# Designing a nanobody against EthD

A site that mixes oily and charged side chains poses an awkward chemical problem: a binder has to cover the hydrocarbon without leaving a charge stranded away from water. The target here, the ethyl tert-butyl ether degradation protein EthD from Spongiibacteraceae, offered such a surface, with aromatic and aliphatic residues close to arginines and a glutamate.

Every structure and binding verdict below was computed, not measured.

The target: MIKVSLMYPYSPDGKFDHEYYKNRHLPLIQEKMGRSCLKYTIDRGVCGDAPNTNPLYIACCHIYSDSIESFYAGFGPRRREIIADVIHYTNISPQMQISDVV

The starting nanobody: QVQLVESGGGLVRTGGSLRLSCAASGSIFGSFNWKWYRQAPGLQREWIATIGVFDSVSYASSVEGRFTGSRENEETVYLYLNNLEPEDTAVYYCEVVDAVTRRSYWGQGTQVTVSS

The two are predicted to dock like this:
């Protein structure tokens, strides 16, 4: 099992609609990917290494798939539709990492 | 079958600029990993840029700050070459990965020649 992490860096000029992300965007991803998306989680950034500091990421999501191949097979054909929705919740470019879940 | 066509190469003076295009045709079912490479005469093929799934772009250090990659749509990406130097003279190639088949496809390349 792998996870694909999308992490939106905190920035003073960044805008992020957490309600849309949780209630619209991730459900859209699940719908479009079907069984290739086993589950997802969403994080809202709270703080960094110390209290009362800005978080490194204002928001993250983690999409779980059986394999890297399964993720791309589910996501690739739906990419245009998913990416077109991004402007509704953020102007921030995410950082992406694929990890094994150990 | 997928066909890739690079275009936009040519002869340009040092300090000049070019825009390269890579266009895919045929039955491509989502394209998500687009990479730019170049190969100068007598050298190994060098990776220069990757346009990621979410349109982020990473660059080789040799071109960082001078080259800019972008996605136009699902079938076309660009590479903007700025402040060109003679060492940038090469054949420029693109590679795309089909999301369903996982196959890599390569174009035939476009020549960039930078004169002093």
């Amino acid at each position: 099992m792998i996870k694909v992490s999308l992490m939106y860096p905190y920035s003073p000029d960044g805008k992020f609609d957490h309600e849309y992300y949780k209630n619209r965007h991730l459900p859209l991803i699940q719908e479009k990917m079907g069984r290739s998306c086993l589950k997802y989680t969403i994080d809202r950034g709270v703080c960094g290494d110390a209290p009362n500091t800005n978080p490194l990421y204002i928001a993250c999501c983690h999409i779980y798939s059986d394999s890297i191949e399964s993720f791309y097979a589910g996501f690739g054909p739906r990419r245009r539709e998913i990416i077109a929705d991004v402007i509704h919740y953020t102007n921030i470019s995410p950082q992406m990492q694929i990890s094994d879940v150990v | 079958q997928v066909q890739l066509v690079e275009s936009g190469g040519g002869l340009v003076r040092t300090g000049g600029s070019l825009r390269l295009s890579c266009a895919a045709s045929g039955s491509i079912f989502g394209s998500f990993n687009w990479k730019w490479y170049r190969q100068a005469p007598g050298l190994q093929r060098e990776w220069i840029a990757t346009i990621g799934v979410f349109d982020s772009v990473s660059y080789a250090s040799s071109v960082e700050g001078r080259f800019t990659g972008s996605r136009e749509n699902e079938e076309t990406v660009y590479l903007y070459l700025n402040n060109l130097e003679p060492e940038d003279t090469a054949v420029y190639y693109c590679e795309v990965v089909d999301a369903v088949t996982r196959r890599s496809y390569w174009g035939q390349g476009t020549q960039v020649t930078v004169s002093s």

Numbering runs sequentially along each chain, not by an antibody scheme. Substitutions were always in the binder, and each candidate was built from and compared with the current lead, initially the starting nanobody.

## 1. Positions 53 and 54

V to L at position 53 and F to D at position 54, both in CDR2, may have made the binder less potent, by prediction. Its V53 had rested against the target's Y72 and F75, while its F54 reached the target's L6, F75, I83 and M96. The candidate had no reliable pose. Putting a charge among those oily residues was a plausible cost, though neither substitution was tested alone.

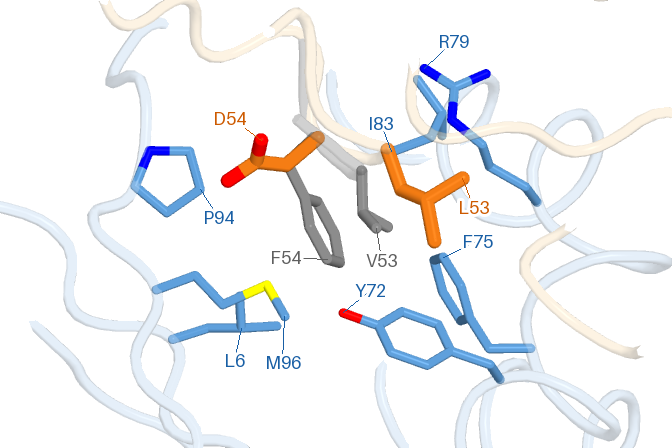
V to L at 53 and F to D at 54, laid onto the earlier pose near L6, Y72, F75 and M96, with old side chains gray, new ones orange and target residues blue. Dashes in these pictures mark polar contacts in a single prediction; only those that persist from model to model count as bonds in the text.

## 2. Position 53

Carrying V to I at position 53, the modelled complex appeared about as stable as the current lead. Isoleucine, branched like valine, kept the contacts with the target's Y72 and F75 and the backbone hydrogen bond to its R79.

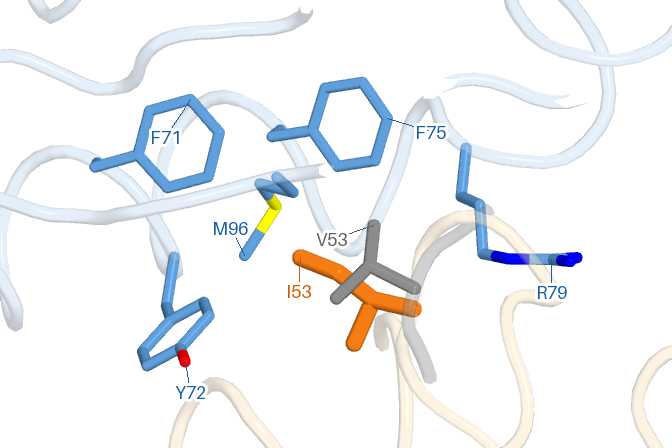
V to I at 53, beside the target's Y72, F75 and R79.

## 3. Position 54

F to Y at position 54 left predicted affinity essentially unchanged. The ring still met the target's L6, F75 and I83, but exchanged M96 for V86 and P94. The binder's V53 meanwhile traded the target's Y72 for M96, so hydrophobic contact seemed simply to be redistributed.

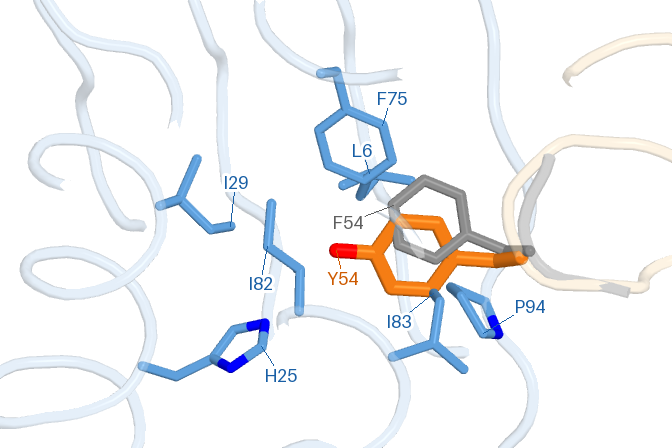
F to Y at 54, among the target's L6, F75, I83 and P94.

## 4. Positions 29 and 55

With F to Q at position 29 in CDR1 and D to E at position 55 in CDR2, binding held steady in the model. The phenylalanine had leaned on the target's P77, whereas glutamine only grazed G76. Glutamate preserved aspartate's salt bridge to the target's R79, suggesting some freedom in the acid's length.

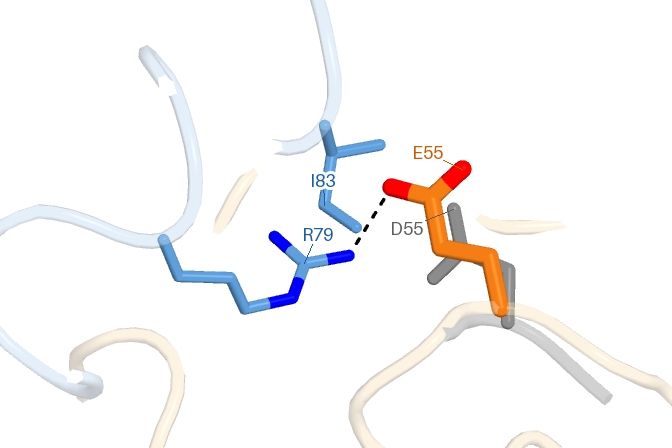
D to E at 55, with the target's R79 and I83.

## 5. Positions 29, 30, 53 and 100

F to L at position 29, G to D at 30, V to Q at 53 and V to F at 100 together made the binder far less potent, by prediction. No dependable pose emerged. CDR1's G30 had skimmed the target's G76, and CDR3's V100 had lacked a steady partner. Crowding near G76 or a polar amide against the target's Y72 and F75 could have been responsible, but the effects were inseparable.

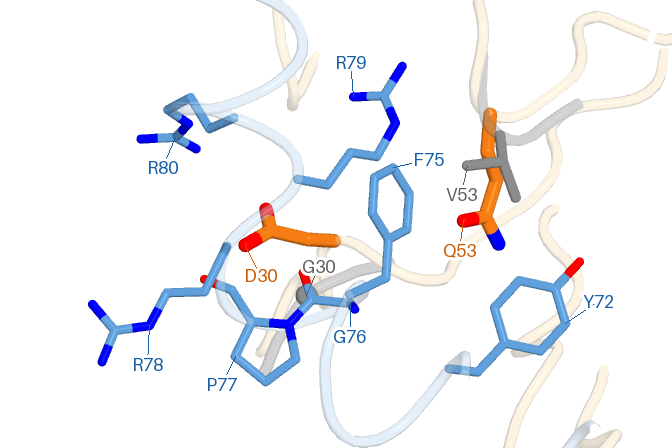
V to Q at 53 and G to D at 30, near the target's Y72, F75, G76 and R79.

## 6. Positions 29 and 33

Carrying F to Y at position 29 and N to Q at position 33, both in CDR1, the predicted complex looked as stable as the current lead. Tyrosine gave up the target's P77 and only brushed G76, while neither amide at 33 engaged the target consistently. The original ring's contact appeared dispensable.

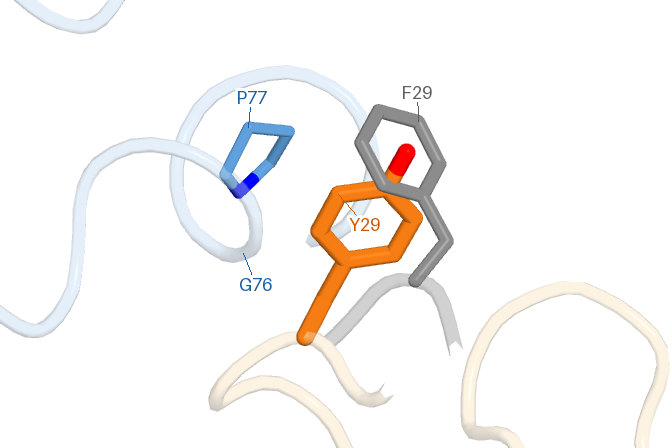
F to Y at 29 near the target's G76 and P77, with the old binder laid onto the new pose.

## 7. Position 32

F to S at position 32 in CDR1 kept computed affinity about level. The phenylalanine had lain against the target's Y72, and serine found no lasting contact. This aromatic pairing apparently contributed little.

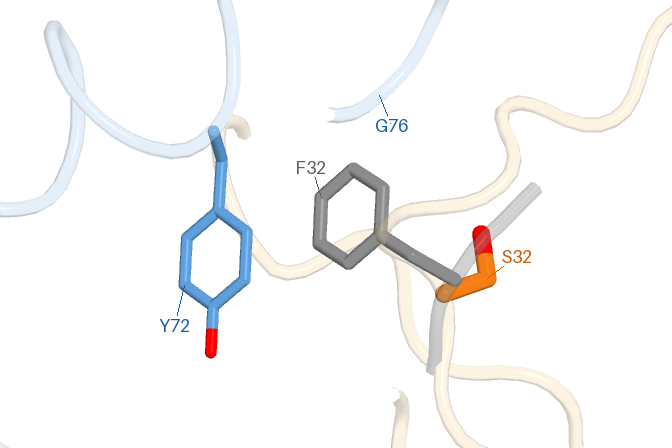
F to S at 32, near the target's Y72 and G76.

## 8. Positions 55 and 102

When D to S at position 55 was combined with R to N at position 102 in CDR3, modelled binding dropped. The pose became uncertain. The binder's R102 had only just reached the target's I68, so losing the salt bridge from D55 to the target's R79 was the likelier, though unproven, cause.

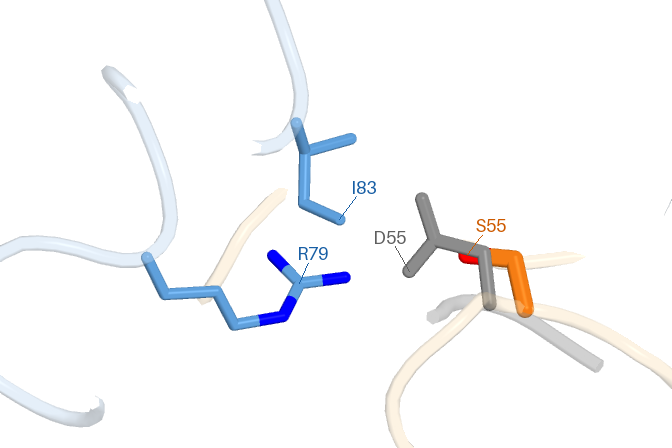
D to S at 55, with the target's R79 and I83.

## 9. Position 55

D to K at position 55 rendered the binder far less potent in the prediction. No trustworthy pose remained. An acid paired with the target's R79 had become a positive charge, probably turning attraction into repulsion.

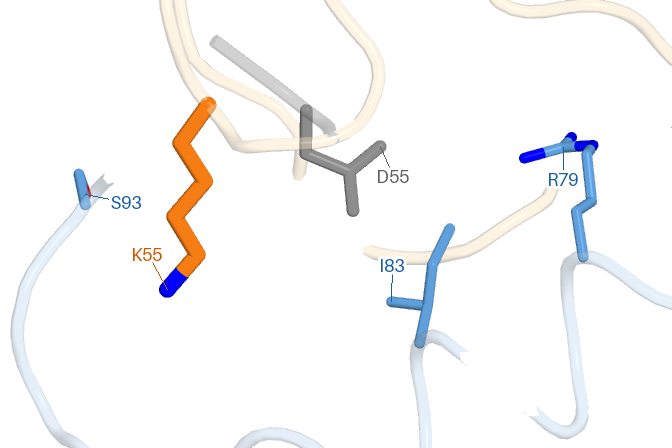
D to K at 55, near the target's R79, I83 and S93.

## 10. Position 54

With F to L at position 54, the computed complex appeared as stable as the current lead. Leucine kept the target's L6, I83 and M96 and swapped F75 for P94. The binder's V53 again moved from the target's Y72 to M96. An oily side chain seemed sufficient at 54, even without a ring.

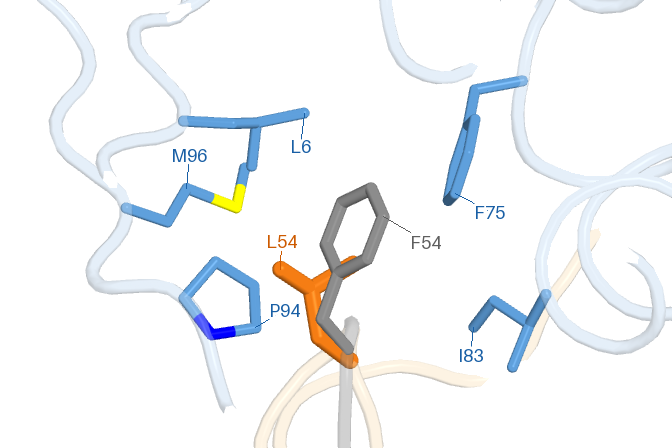
F to L at 54, among the target's L6, F75, I83, P94 and M96.

## 11. Position 29

F to D at position 29 raised predicted affinity sharply, and this candidate became the current lead. Aspartate retained the target's P77 and added G76, whose backbone now formed a hydrogen bond with the backbone of the binder's G30. In the framework, E74 gained a hydrogen bond to the backbone of the target's R80, and E75 a salt bridge with that arginine.

Glutamine and tyrosine had brought no such gain in their candidates. A short acid may have let CDR1 settle closer to this positively charged stretch, although it made no salt bridge itself.

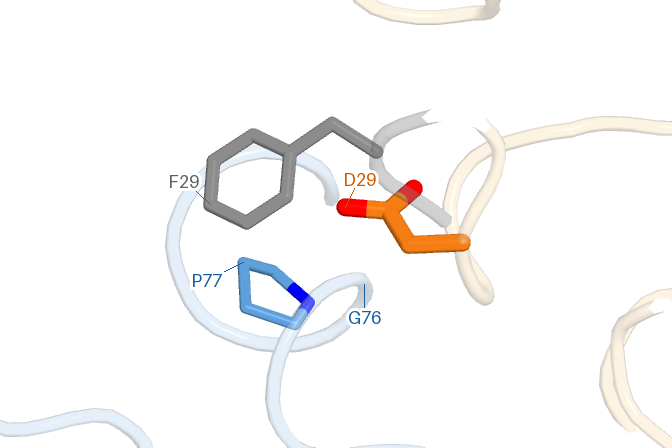
F to D at 29 beside the target's G76 and P77, with the old binder laid onto the new pose.

## 12. Positions 55 and 102

With D to L at position 55 and R to F at position 102, binding fell in the model. Leucine reached the target's I83 and V86 but gave up the salt bridge to R79. The binder's R102, by now paired with the target's E69, became a ring with no steady partner. Its D29 and V100 also lost the target's P77 and A73, respectively. The new oily contacts apparently could not cover these losses.

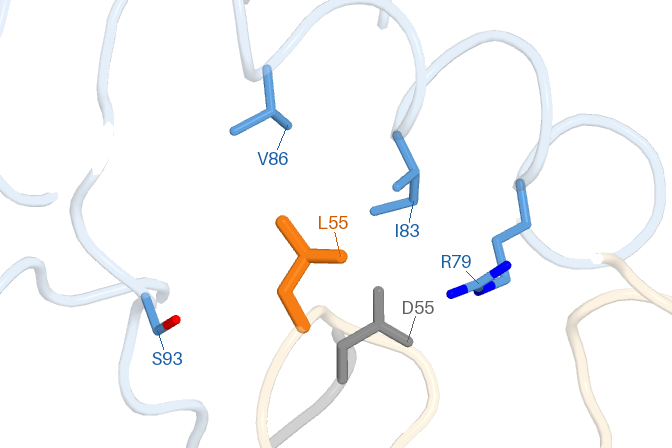
D to L at 55, near the target's R79, I83 and V86.

## 13. Positions 31 and 99

S to R at position 31 in CDR1 and A to N at position 99 in CDR3 made the binder more potent, by prediction, and both were kept. Old and new residues alike touched the target's Y72. Arginine and asparagine have flat polar groups that can lie against a ring, which may have helped. Yet the framework's hydrogen bond and salt bridge to the target's R80 disappeared, so the contacts did not fully explain the gain.

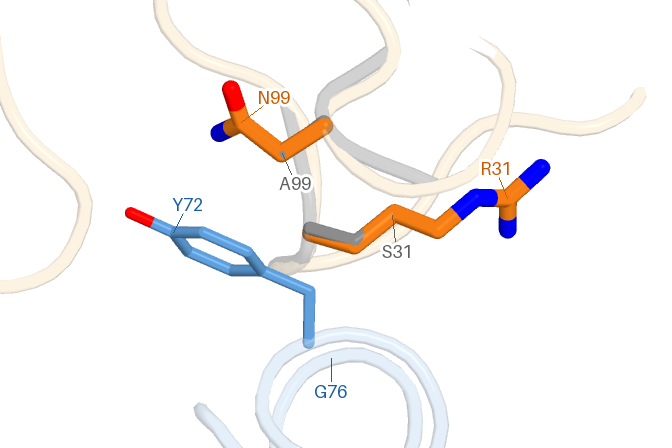
S to R at 31 and A to N at 99, near the target's Y72 and G76.

## 14. Position 52

Carrying G to N at position 52 in CDR2, the modelled complex appeared more stable, and it became the current lead. Glycine had made no steady contact, and asparagine only brushed the target's M96. The binder's F54 gained the target's V4, while its D29 lost G76 and its E74 lost R80. Replacing a flexible glycine may have steadied the loop.

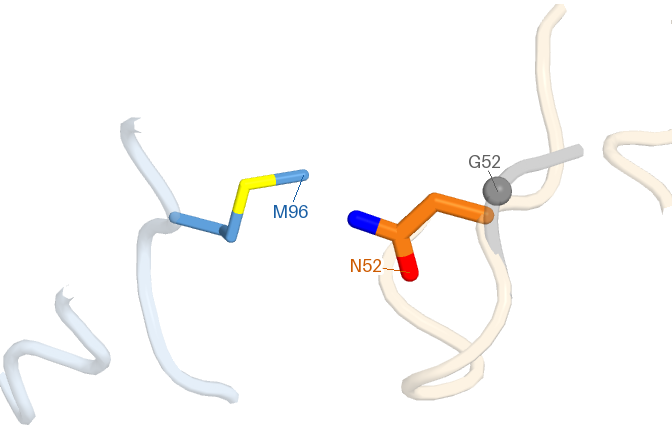
G to N at 52, beside the target's M96.

## 15. Positions 28, 54, 102 and 103

I to L at position 28, F to V at 54, R to G at 102 and R to K at 103 together raised predicted affinity, and all were carried forward. Valine kept the target's L6 and M96, releasing V4, F71 and F75 while reaching I83. The binder's V53 gained the target's M96, and its D29 regained G76.

Glycine at 102 gave up the salt bridge to the target's E69, which the binder's V100 now touched instead of A73. Positions 28 (CDR1) and 103 (CDR3) had no steady contacts before or after. CDR2 may have seated better, but no single substitution could be credited.

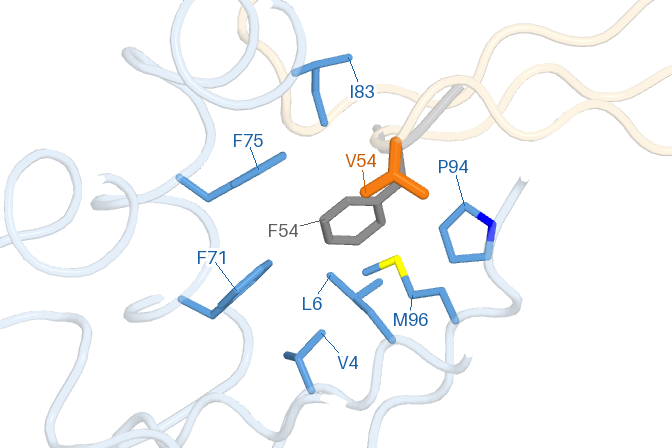
F to V at 54, among the target's V4, L6, F75, I83 and M96.

## 16. Position 99

With N to G at position 99, computed binding held steady, and the current lead kept its asparagine. Firm contact with the target's Y72 faded to a light touch on I68 and Y72, suggesting that this side chain mattered little by this stage.

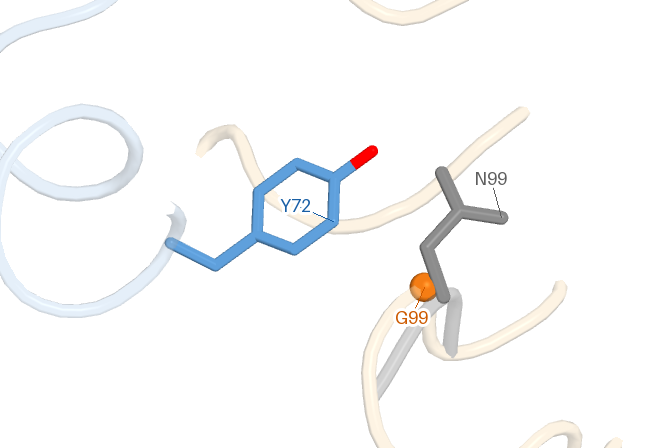
N to G at 99, beside the target's Y72.

## 17. Positions 30 and 53

G to T at position 30 and V to S at position 53 left the binder far less potent, by prediction. Threonine touched the target's G76 and R79 but lost glycine's backbone hydrogen bond to G76. Serine kept only the target's Y72, losing F75, M96 and the backbone hydrogen bond to R79. The binder's V54 picked up the target's F75, but its D29 and V100 slipped off G76 and Y72, respectively. Either substitution could have unseated the loops.

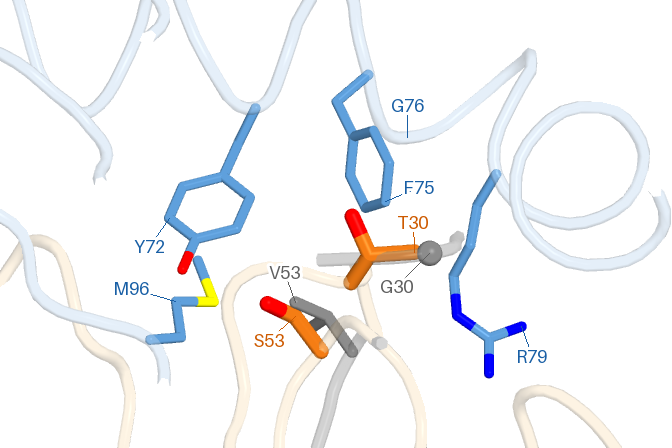
V to S at 53 and G to T at 30, near the target's Y72, F75, G76, R79 and M96.

## What this target wants

Candidate 15 was the best design overall, with a confidently modelled interface and far stronger predicted binding than the start. It carried L28, D29, R31, N52, V54, N99, G102 and K103 as its substitutions.

Its sequence: QVQLVESGGGLVRTGGSLRLSCAASGSLDGRFNWKWYRQAPGLQREWIATINVVDSVSYASSVEGRFTGSRENEETVYLYLNNLEPEDTAVYYCEVVDNVTGKSYWGQGTQVTVSS

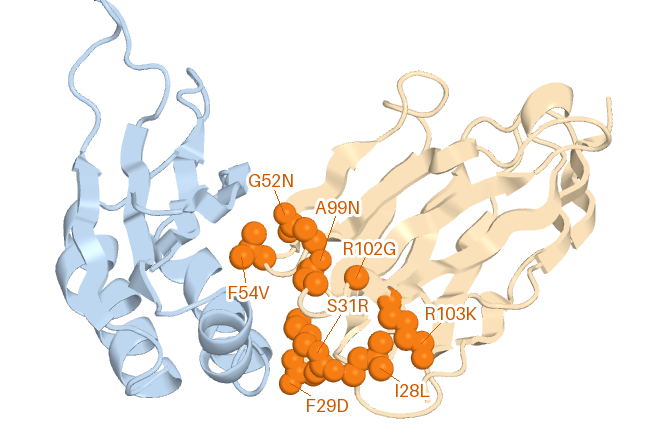
The whole final complex, with the target pale blue, the binder pale orange and side chains that differ from the start as orange spheres.

The predictions favored a hydrophobic CDR2 tip. Binder position 53 suited valine or isoleucine against the target's Y72 and F75, with a backbone hydrogen bond to R79. Position 54 accepted aromatic or aliphatic side chains against the target's L6, I83 and M96, and asparagine was preferred to glycine at 52. Next door, position 55 called for an acid facing the target's R79, which also paired with the framework's E74.

In CDR1, the models favored aspartate at 29 and retained glycine at 30, both close to the target's G76. The binder's R31, N99 and V100 surrounded the target's Y72, although the side chains at 32 and 99 looked expendable.

The clearest predicted liability was a positive charge at 55. Uncharged residues there, glutamine or serine at 53, an acid at 54 and anything larger than glycine at 30 also looked worth avoiding, though each was seen only alongside other substitutions.